# Minibinder design against a bacterial methylated-DNA--[protein]-cysteine S-methyltransferase

Target methyltransferase: MSFDVAASGVEASQGHELFGEAERQLGEYFAGERTSFDLPLGPRGTAFQERVWAELARLPYGTTTSYGVLAARVGAPADRIRAVGGAVGANPLLVLLPCHRVVAADGALTGYAGGLERKRALLTLEGVLQPQLWSTP

Starting binder, 92 residues: PDPELAVKLINFIAAIAWARDVFRRLRRSGGSSKEELEELKRRFYLEFRFAVRQLRDYNDPDVRFIVRKMRKLFKELGMDFDDDDDDDFLLQ

A model of the two together, with the target as the first chain:
Amino acid sequence: MSFDVAASGVEASQGHELFGEAERQLGEYFAGERTSFDLPLGPRGTAFQERVWAELARLPYGTTTSYGVLAARVGAPADRIRAVGGAVGANPLLVLLPCHRVVAADGALTGYAGGLERKRALLTLEGVLQPQLWSTP
Amino acid sequence: PDPELAVKLINFIAAIAWARDVFRRLRRSGGSSKEELEELKRRFYLEFRFAVRQLRDYNDPDVRFIVRKMRKLFKELGMDFDDDDDDDFLLQ
């Protein structure tokens, strides 16, 4: 998913409009009222990173996939799963590009740039995991 | 807007939205103690201070706009240390 900010510039001609819309959509997401984002943002990276990020963007709300399955989707051979994990970890747009939906084959939450506590919270919000008290009992 | 800055500001907005949701849910659950609430405030304060430092070198109206939204959130939460000179320096 490649998206040119300049190509959508009529609606994003003023920074406040872009950031106001982002604020609205993220507020709706955390309230459980939105399951996908419609924002004119396309993060730039290597061609490999952008292929991985494009597949992340297609991961449905409330689901997970494994690093191996993701690697297959981007056409990476099985011995490149580590490189796919690196690209997932380099995701510059947390929440909006749902790297939190990528887990180990056994379901383990192996890493997240925002910390595993947040990854668990996002997956709980989306109905993948059971709710937990994330403040200290 | 600068694409690199736009990414940083979007992430900051996401962090603000997340913090707002956390505090809303904690109050709704009725399980928050004074200690739990203060610990969450401290964690978010440290994170947002790091984010503001990453934006410090951008003299940009959008940065000021979004940092003002963050300050408003913390003021609503009664954050005493948000009156720190570091935040005041950046947000003038």

The target site included a hydrophobic stretch, with helical Phe19, Ala22, Leu26 and Phe30 alongside loop residues Pro40, Leu41, Pro92 and Leu93. It also offered charged Glu23, Glu117 and Arg118. The binder laid helix 1 along this stretch, with helices 2 and 3 adding contacts.

All structures and binding effects here were computed, not measured. Each round mutated the binder, starting from the running best.

## Round 1: R25E, K69E

R25E and K69E together sharply decreased predicted affinity. Binder Lys69, on helix 3, had formed a salt bridge with target Glu23, while Arg25 on helix 1 had no stable contact. The mutant could not be placed confidently. Repulsion from target Glu23 is a plausible cause, though neither charge reversal was tested alone.

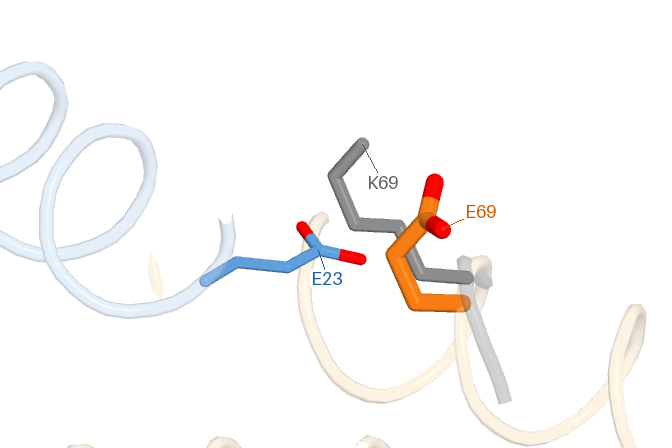
K69E beside target Glu23, with the old side chain gray, the new one orange and the target blue. The close-ups each come from a single predicted structure, whose polar contacts are dashed; the text follows the consensus of the predictions, so the two can differ.

## Round 2: K69Q

K69Q underperformed badly in silico. Neutral glutamine gave up the salt bridge and only grazed target Glu23, and binder Asp62 lost contact with target Gly15. This design apparently relied on a firm polar interaction at position 69.

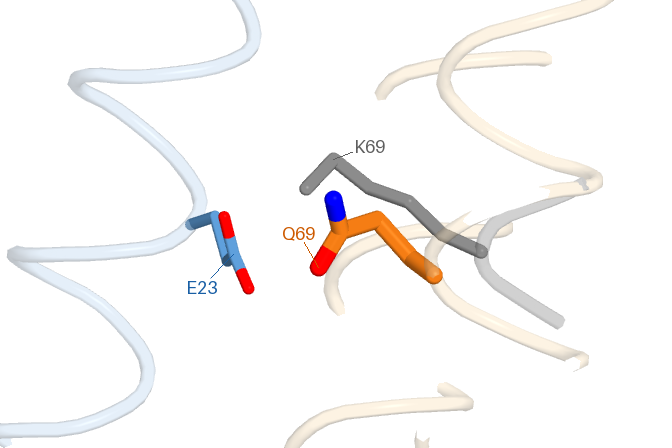
K69Q with target Glu23.

## Round 3: L9A, N11Y, F44H, F65M

The predicted effect of L9A, N11Y, F44H and F65M was strongly negative. Binder Leu9 and Phe65 had rested against target Phe19 and His16 respectively, and Phe44 had brushed target Arg118. Binder Asn11 had hydrogen-bonded to the backbone of target Pro92 and Leu94, a close fit that bulky tyrosine would struggle to reproduce. No reliable pose emerged, and the mutations' shares of the loss are unknown.

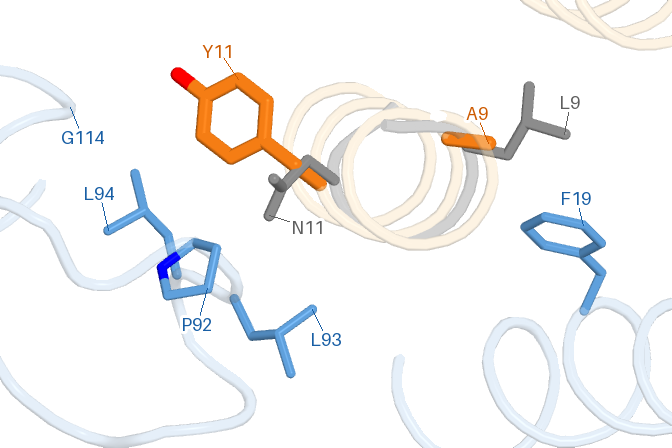
N11Y and L9A with target Phe19, Pro92, Leu93 and Leu94.

## Round 4: A6R, A15L

With A6R and A15L, predicted affinity increased, and the pair entered the running best. Both lengthened side chains on helix 1. Binder Arg6 grazed target Leu18 as well as Phe19, which alanine had already brushed, and Leu15 newly reached target Arg118. Such light contacts do not clearly explain the gain.

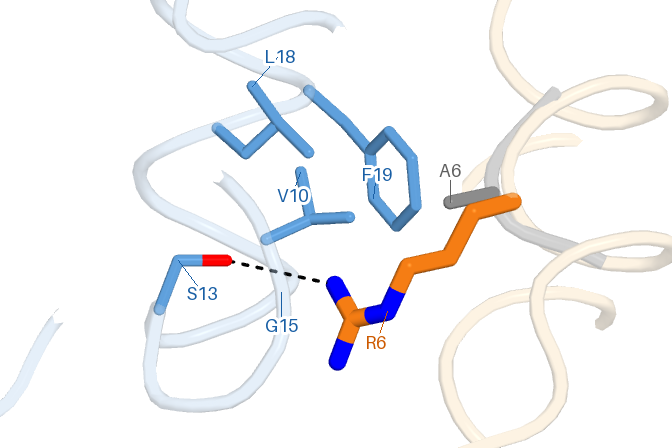
A6R with target Gly15, Leu18 and Phe19.

## Round 5: L9H, D21N, R43I, F65Y

The combination of L9H, D21N, R43I and F65Y heavily underperformed in silico. Binder His9 and Asn21 kept their contacts with target Phe19 and Phe30 respectively, and Tyr65 shifted from target His16 to Phe19. On helix 2, Ile43 lost the salt bridge to target Glu117, while binder Arg20 gained one to target Glu23. Placing more polar groups against target Phe19 may have been costly, but no mutation was isolated.

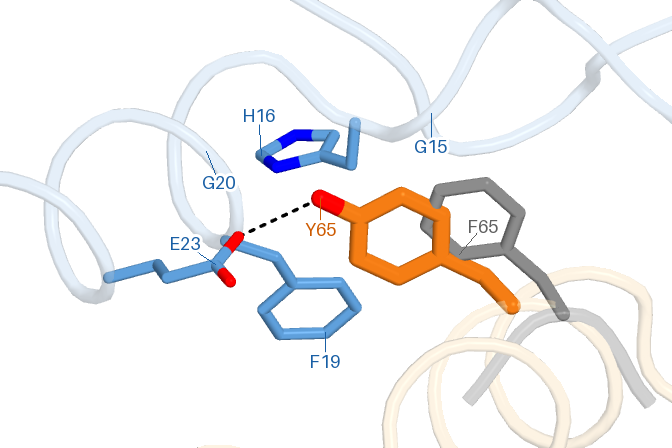
F65Y with target His16, Phe19 and Glu23.

## Round 6: M79V

M79V left predicted affinity essentially unchanged and was not kept. Neither side chain at this binder loop position made lasting contact with the target.

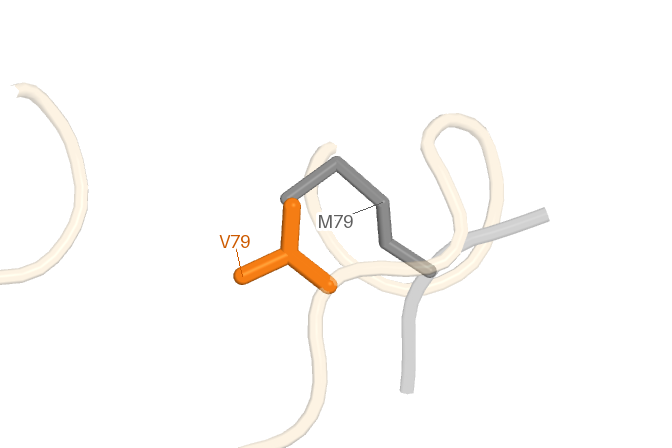
M79V, with no target residue near enough to draw.

## Round 7: A17E, N59D

The predicted effect of A17E and N59D was neutral, so neither was retained. Binder Glu17 preserved alanine's packing against target Leu26 and Phe30 and added Gly27, but brought its charge near target Glu23. Extra packing and repulsion may have offset each other. Binder loop position 59 stayed off the interface.

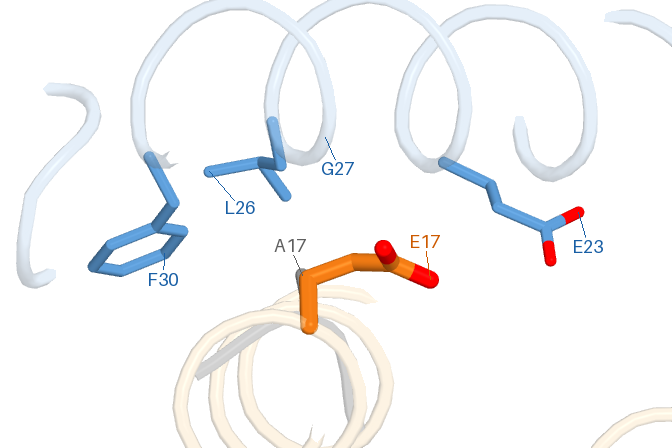
A17E with target Glu23, Leu26, Gly27 and Phe30.

## Round 8: W18Y

W18Y outperformed the running best in silico and replaced it. On helix 1, tryptophan had contacted target Phe30, Val95, Arg118 and Leu122, whereas tyrosine kept only Phe30 and Arg118. The smaller ring may fit more comfortably between them, although the contacts alone do not account for the improvement.

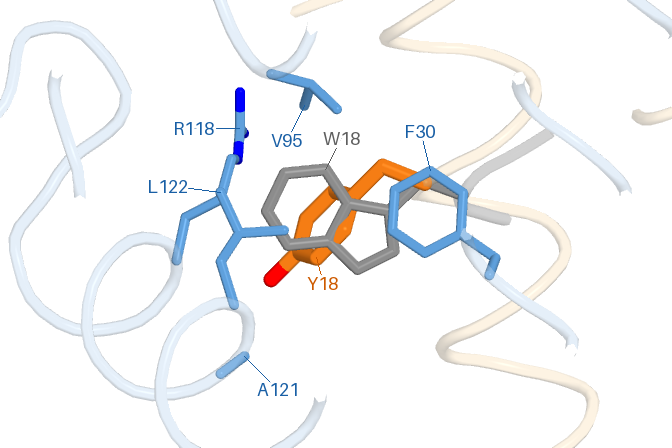
W18Y with target Phe30, Val95, Arg118 and Leu122.

## Round 9: L9K, Y18V

Predicted affinity decreased steeply with L9K and Y18V. The binder adopted a different pose, in which Lys9 had left target Phe19, and Val18 lay against target Phe19 and Ala22 instead of Phe30 and Arg118. Charging a hydrophobic contact and removing an aromatic ring could each have unseated helix 1.

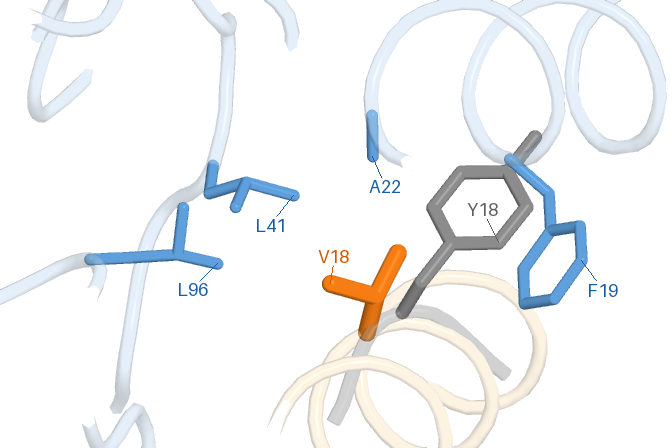
Y18V with target Phe19, Ala22, Leu41 and Leu96, the old binder overlaid on the new pose.

## Round 10: P1Q, V7A, I10Y, D21A

P1Q, V7A, I10Y and D21A had a positive predicted effect, and all were carried forward. Binder Ile10 had touched target Leu18, Phe19 and Leu93. Tyrosine left Leu18 but added target Ala22, Pro40, Leu41 and Leu96, hydrogen-bonding to the Pro40 backbone.

Binder Ala7 eased away from target Pro92 and Leu93, Ala21 met target Phe30 without aspartate's charge, and position 1 remained free. Binder Pro3, Ile13 and Asp62 gained contacts with target Arg44, Leu26 and Gly15 respectively. Better filling of the hydrophobic pocket is an attractive explanation, but the gain belongs to the whole set.

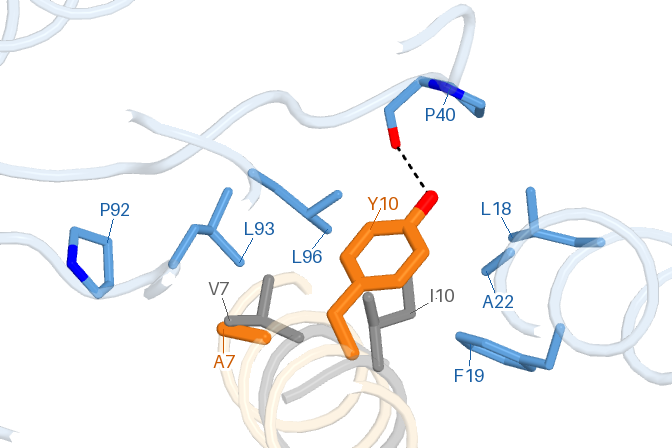
I10Y and V7A with target Phe19, Ala22, Pro40, Pro92, Leu93 and Leu96.

## Round 11: I13N, A21L, E47R, F65I

The mutant carrying I13N, A21L, E47R and F65I underperformed in silico. Its pose changed: binder Asn13 only skimmed target Arg118, where isoleucine had covered target Phe19, Ala22, Glu23 and Leu26. Binder Leu21 moved from target Phe30 to Leu41, Pro43 and Leu93, and Ile65 lost target His16 and Phe19. Binder position 47, now positive, traded target Arg118 for Glu23 as its salt-bridge partner. Lost hydrophobic packing and the reversed charge may both have favored this shift.

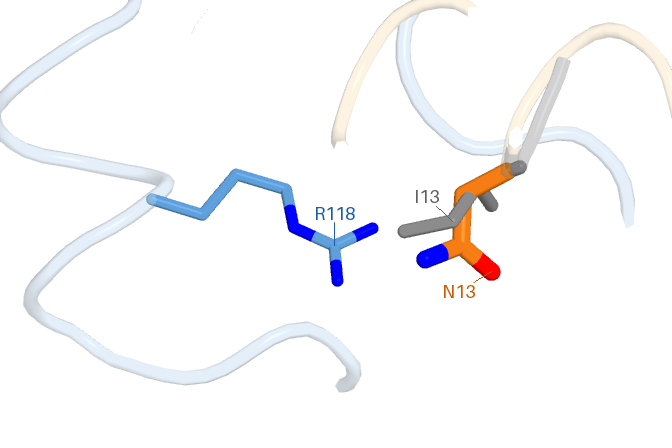
I13N with target Arg118, the old binder overlaid on the new pose.

## Round 12: A7V, Y10G, A17V, D62I

A7V, Y10G, A17V and D62I produced a large decrease in predicted affinity. Binder Gly10 lost the hydrogen bond and only brushed target Phe19 and Leu96. Binder Val7, Val17 and Ile62 picked up target Pro43, Glu23 and His16 respectively, without rescuing the design. Emptying the pocket probably hurt, and glycine can also destabilize a helix, though Y10G was not tested alone.

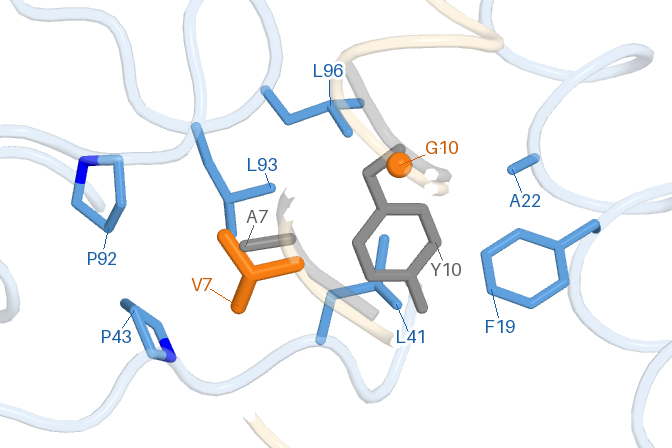
Y10G and A7V with target Phe19, Ala22, Leu41, Pro92, Leu93 and Leu96.

## Round 13: I13V, V22M, R25K, R68N

I13V, V22M, R25K and R68N roughly matched the running best in silico and were set aside. Binder Val13 retained all of isoleucine's partners, suggesting that a smaller hydrophobic residue suffices. Binder position 22 stayed out of contact, while Lys25 and Asn68 gave up apparently dispensable contacts with target Pro137 and His16 respectively.

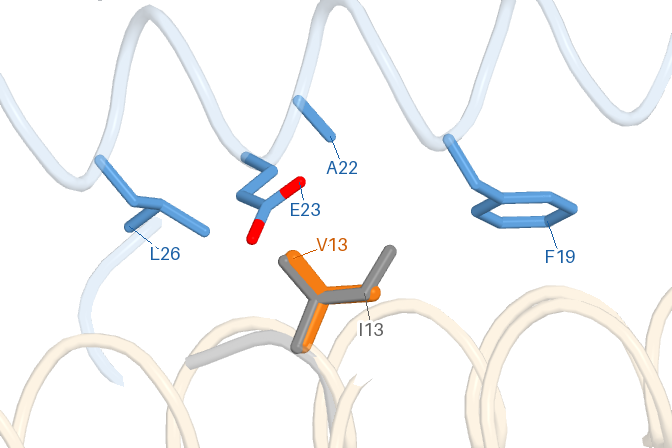
I13V with target Phe19, Ala22, Glu23 and Leu26.

## Round 14: Y10F, R43K

Predicted affinity held about level with Y10F and R43K, which were not adopted. Binder Phe10 occupied much the same pocket without the hydrogen bond to target Pro40. Binder Lys43 did not maintain the salt bridge to target Glu117, and Ile13 lost some packing. The ring at position 10 thus seemed more important than its hydroxyl, and the bridge looked expendable.

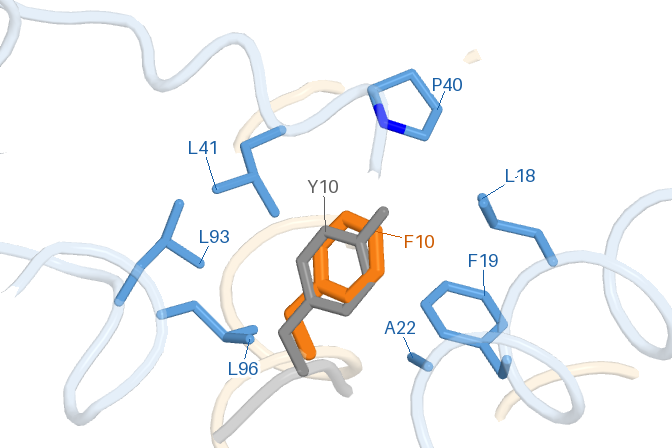
Y10F with target Phe19, Ala22, Pro40, Leu41, Leu93 and Leu96.

## Round 15: A7S, A17E, R43K, K69S

A7S, A17E, R43K and K69S had little net predicted effect, leaving the running best in place. Binder Ser7 sat against target Leu93, Glu17 again added target Gly27 while approaching Glu23, and Lys43 again lacked a partner. Binder Ser69 replaced the salt bridge to target Glu23 with a hydrogen bond. That bond, or the mutations accumulated since round 2, might explain why losing lysine was tolerated here.

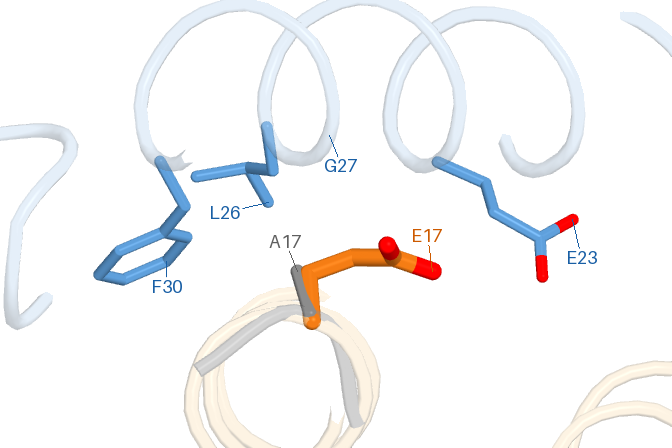
A17E with target Glu23, Leu26, Gly27 and Phe30.

## Round 16: L15I, R43F

For L15I and R43F, the predicted effect was negative. Binder Ile15 and Tyr18 both lost touch with target Arg118, which Phe43 only grazed after giving up the bridge to target Glu117. Since losing that bridge had been tolerated with lysine, poorer packing around target Arg118 is a likelier cause.

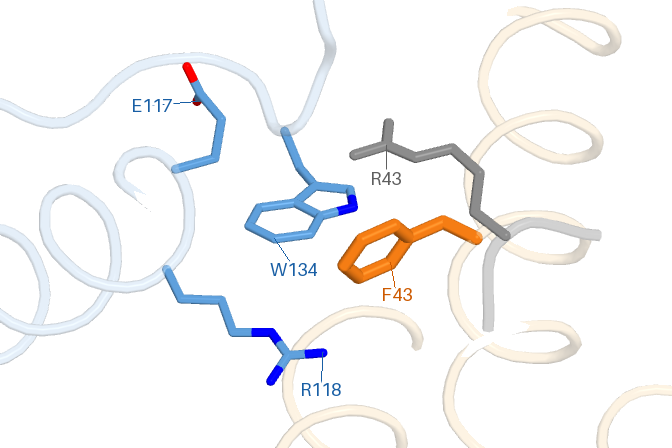
R43F with target Glu117, Arg118 and Trp134.

## The final design

The best design came from round 10 and carried P1Q, A6R, V7A, I10Y, A15L, W18Y and D21A. It far outperformed the start in silico, with a confidently predicted interface.

Final binder: QDPELRAKLYNFIALIAYARAVFRRLRRSGGSSKEELEELKRRFYLEFRFAVRQLRDYNDPDVRFIVRKMRKLFKELGMDFDDDDDDDFLLQ

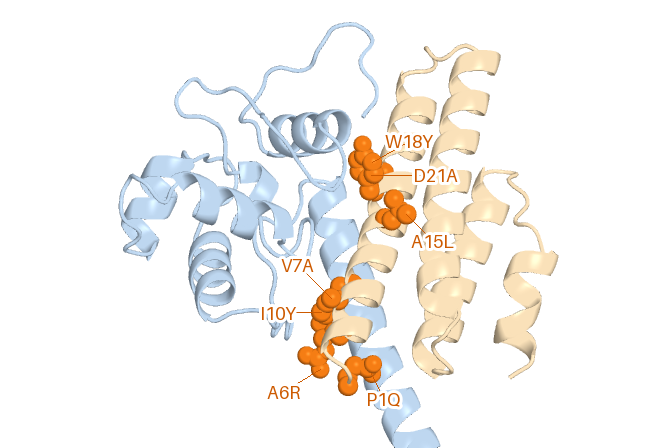
The final complex, with the target pale blue, the binder pale orange and side chains differing from the start as orange spheres.

## What the predictions favor

Binder helix 1 carried most of the modelled interface. The predictions favor an aromatic ring at position 10, in the pocket lined by target Phe19, Leu41, Leu93 and Leu96, and tyrosine over tryptophan at 18, against target Phe30 and Arg118. Binder Leu9, isoleucine or valine at 13, and helix 3's Phe65 supplied hydrophobic cover for target Phe19. Small residues suited binder positions 7 and 21, and the best design also kept Arg6 and Leu15.

Among polar contacts, the predictions favor a salt bridge or hydrogen bond from binder position 69 to target Glu23. Binder Asn11, bonded to the target backbone, and Glu47, paired with target Arg118, appear worth preserving, though neither was changed alone.

Glutamine or glutamate at binder position 69 looks best avoided. On evidence from combined mutations only, so do polar residues at 9 or 13, glycine at 10, valine at 18 and hydrophobic residues at 43.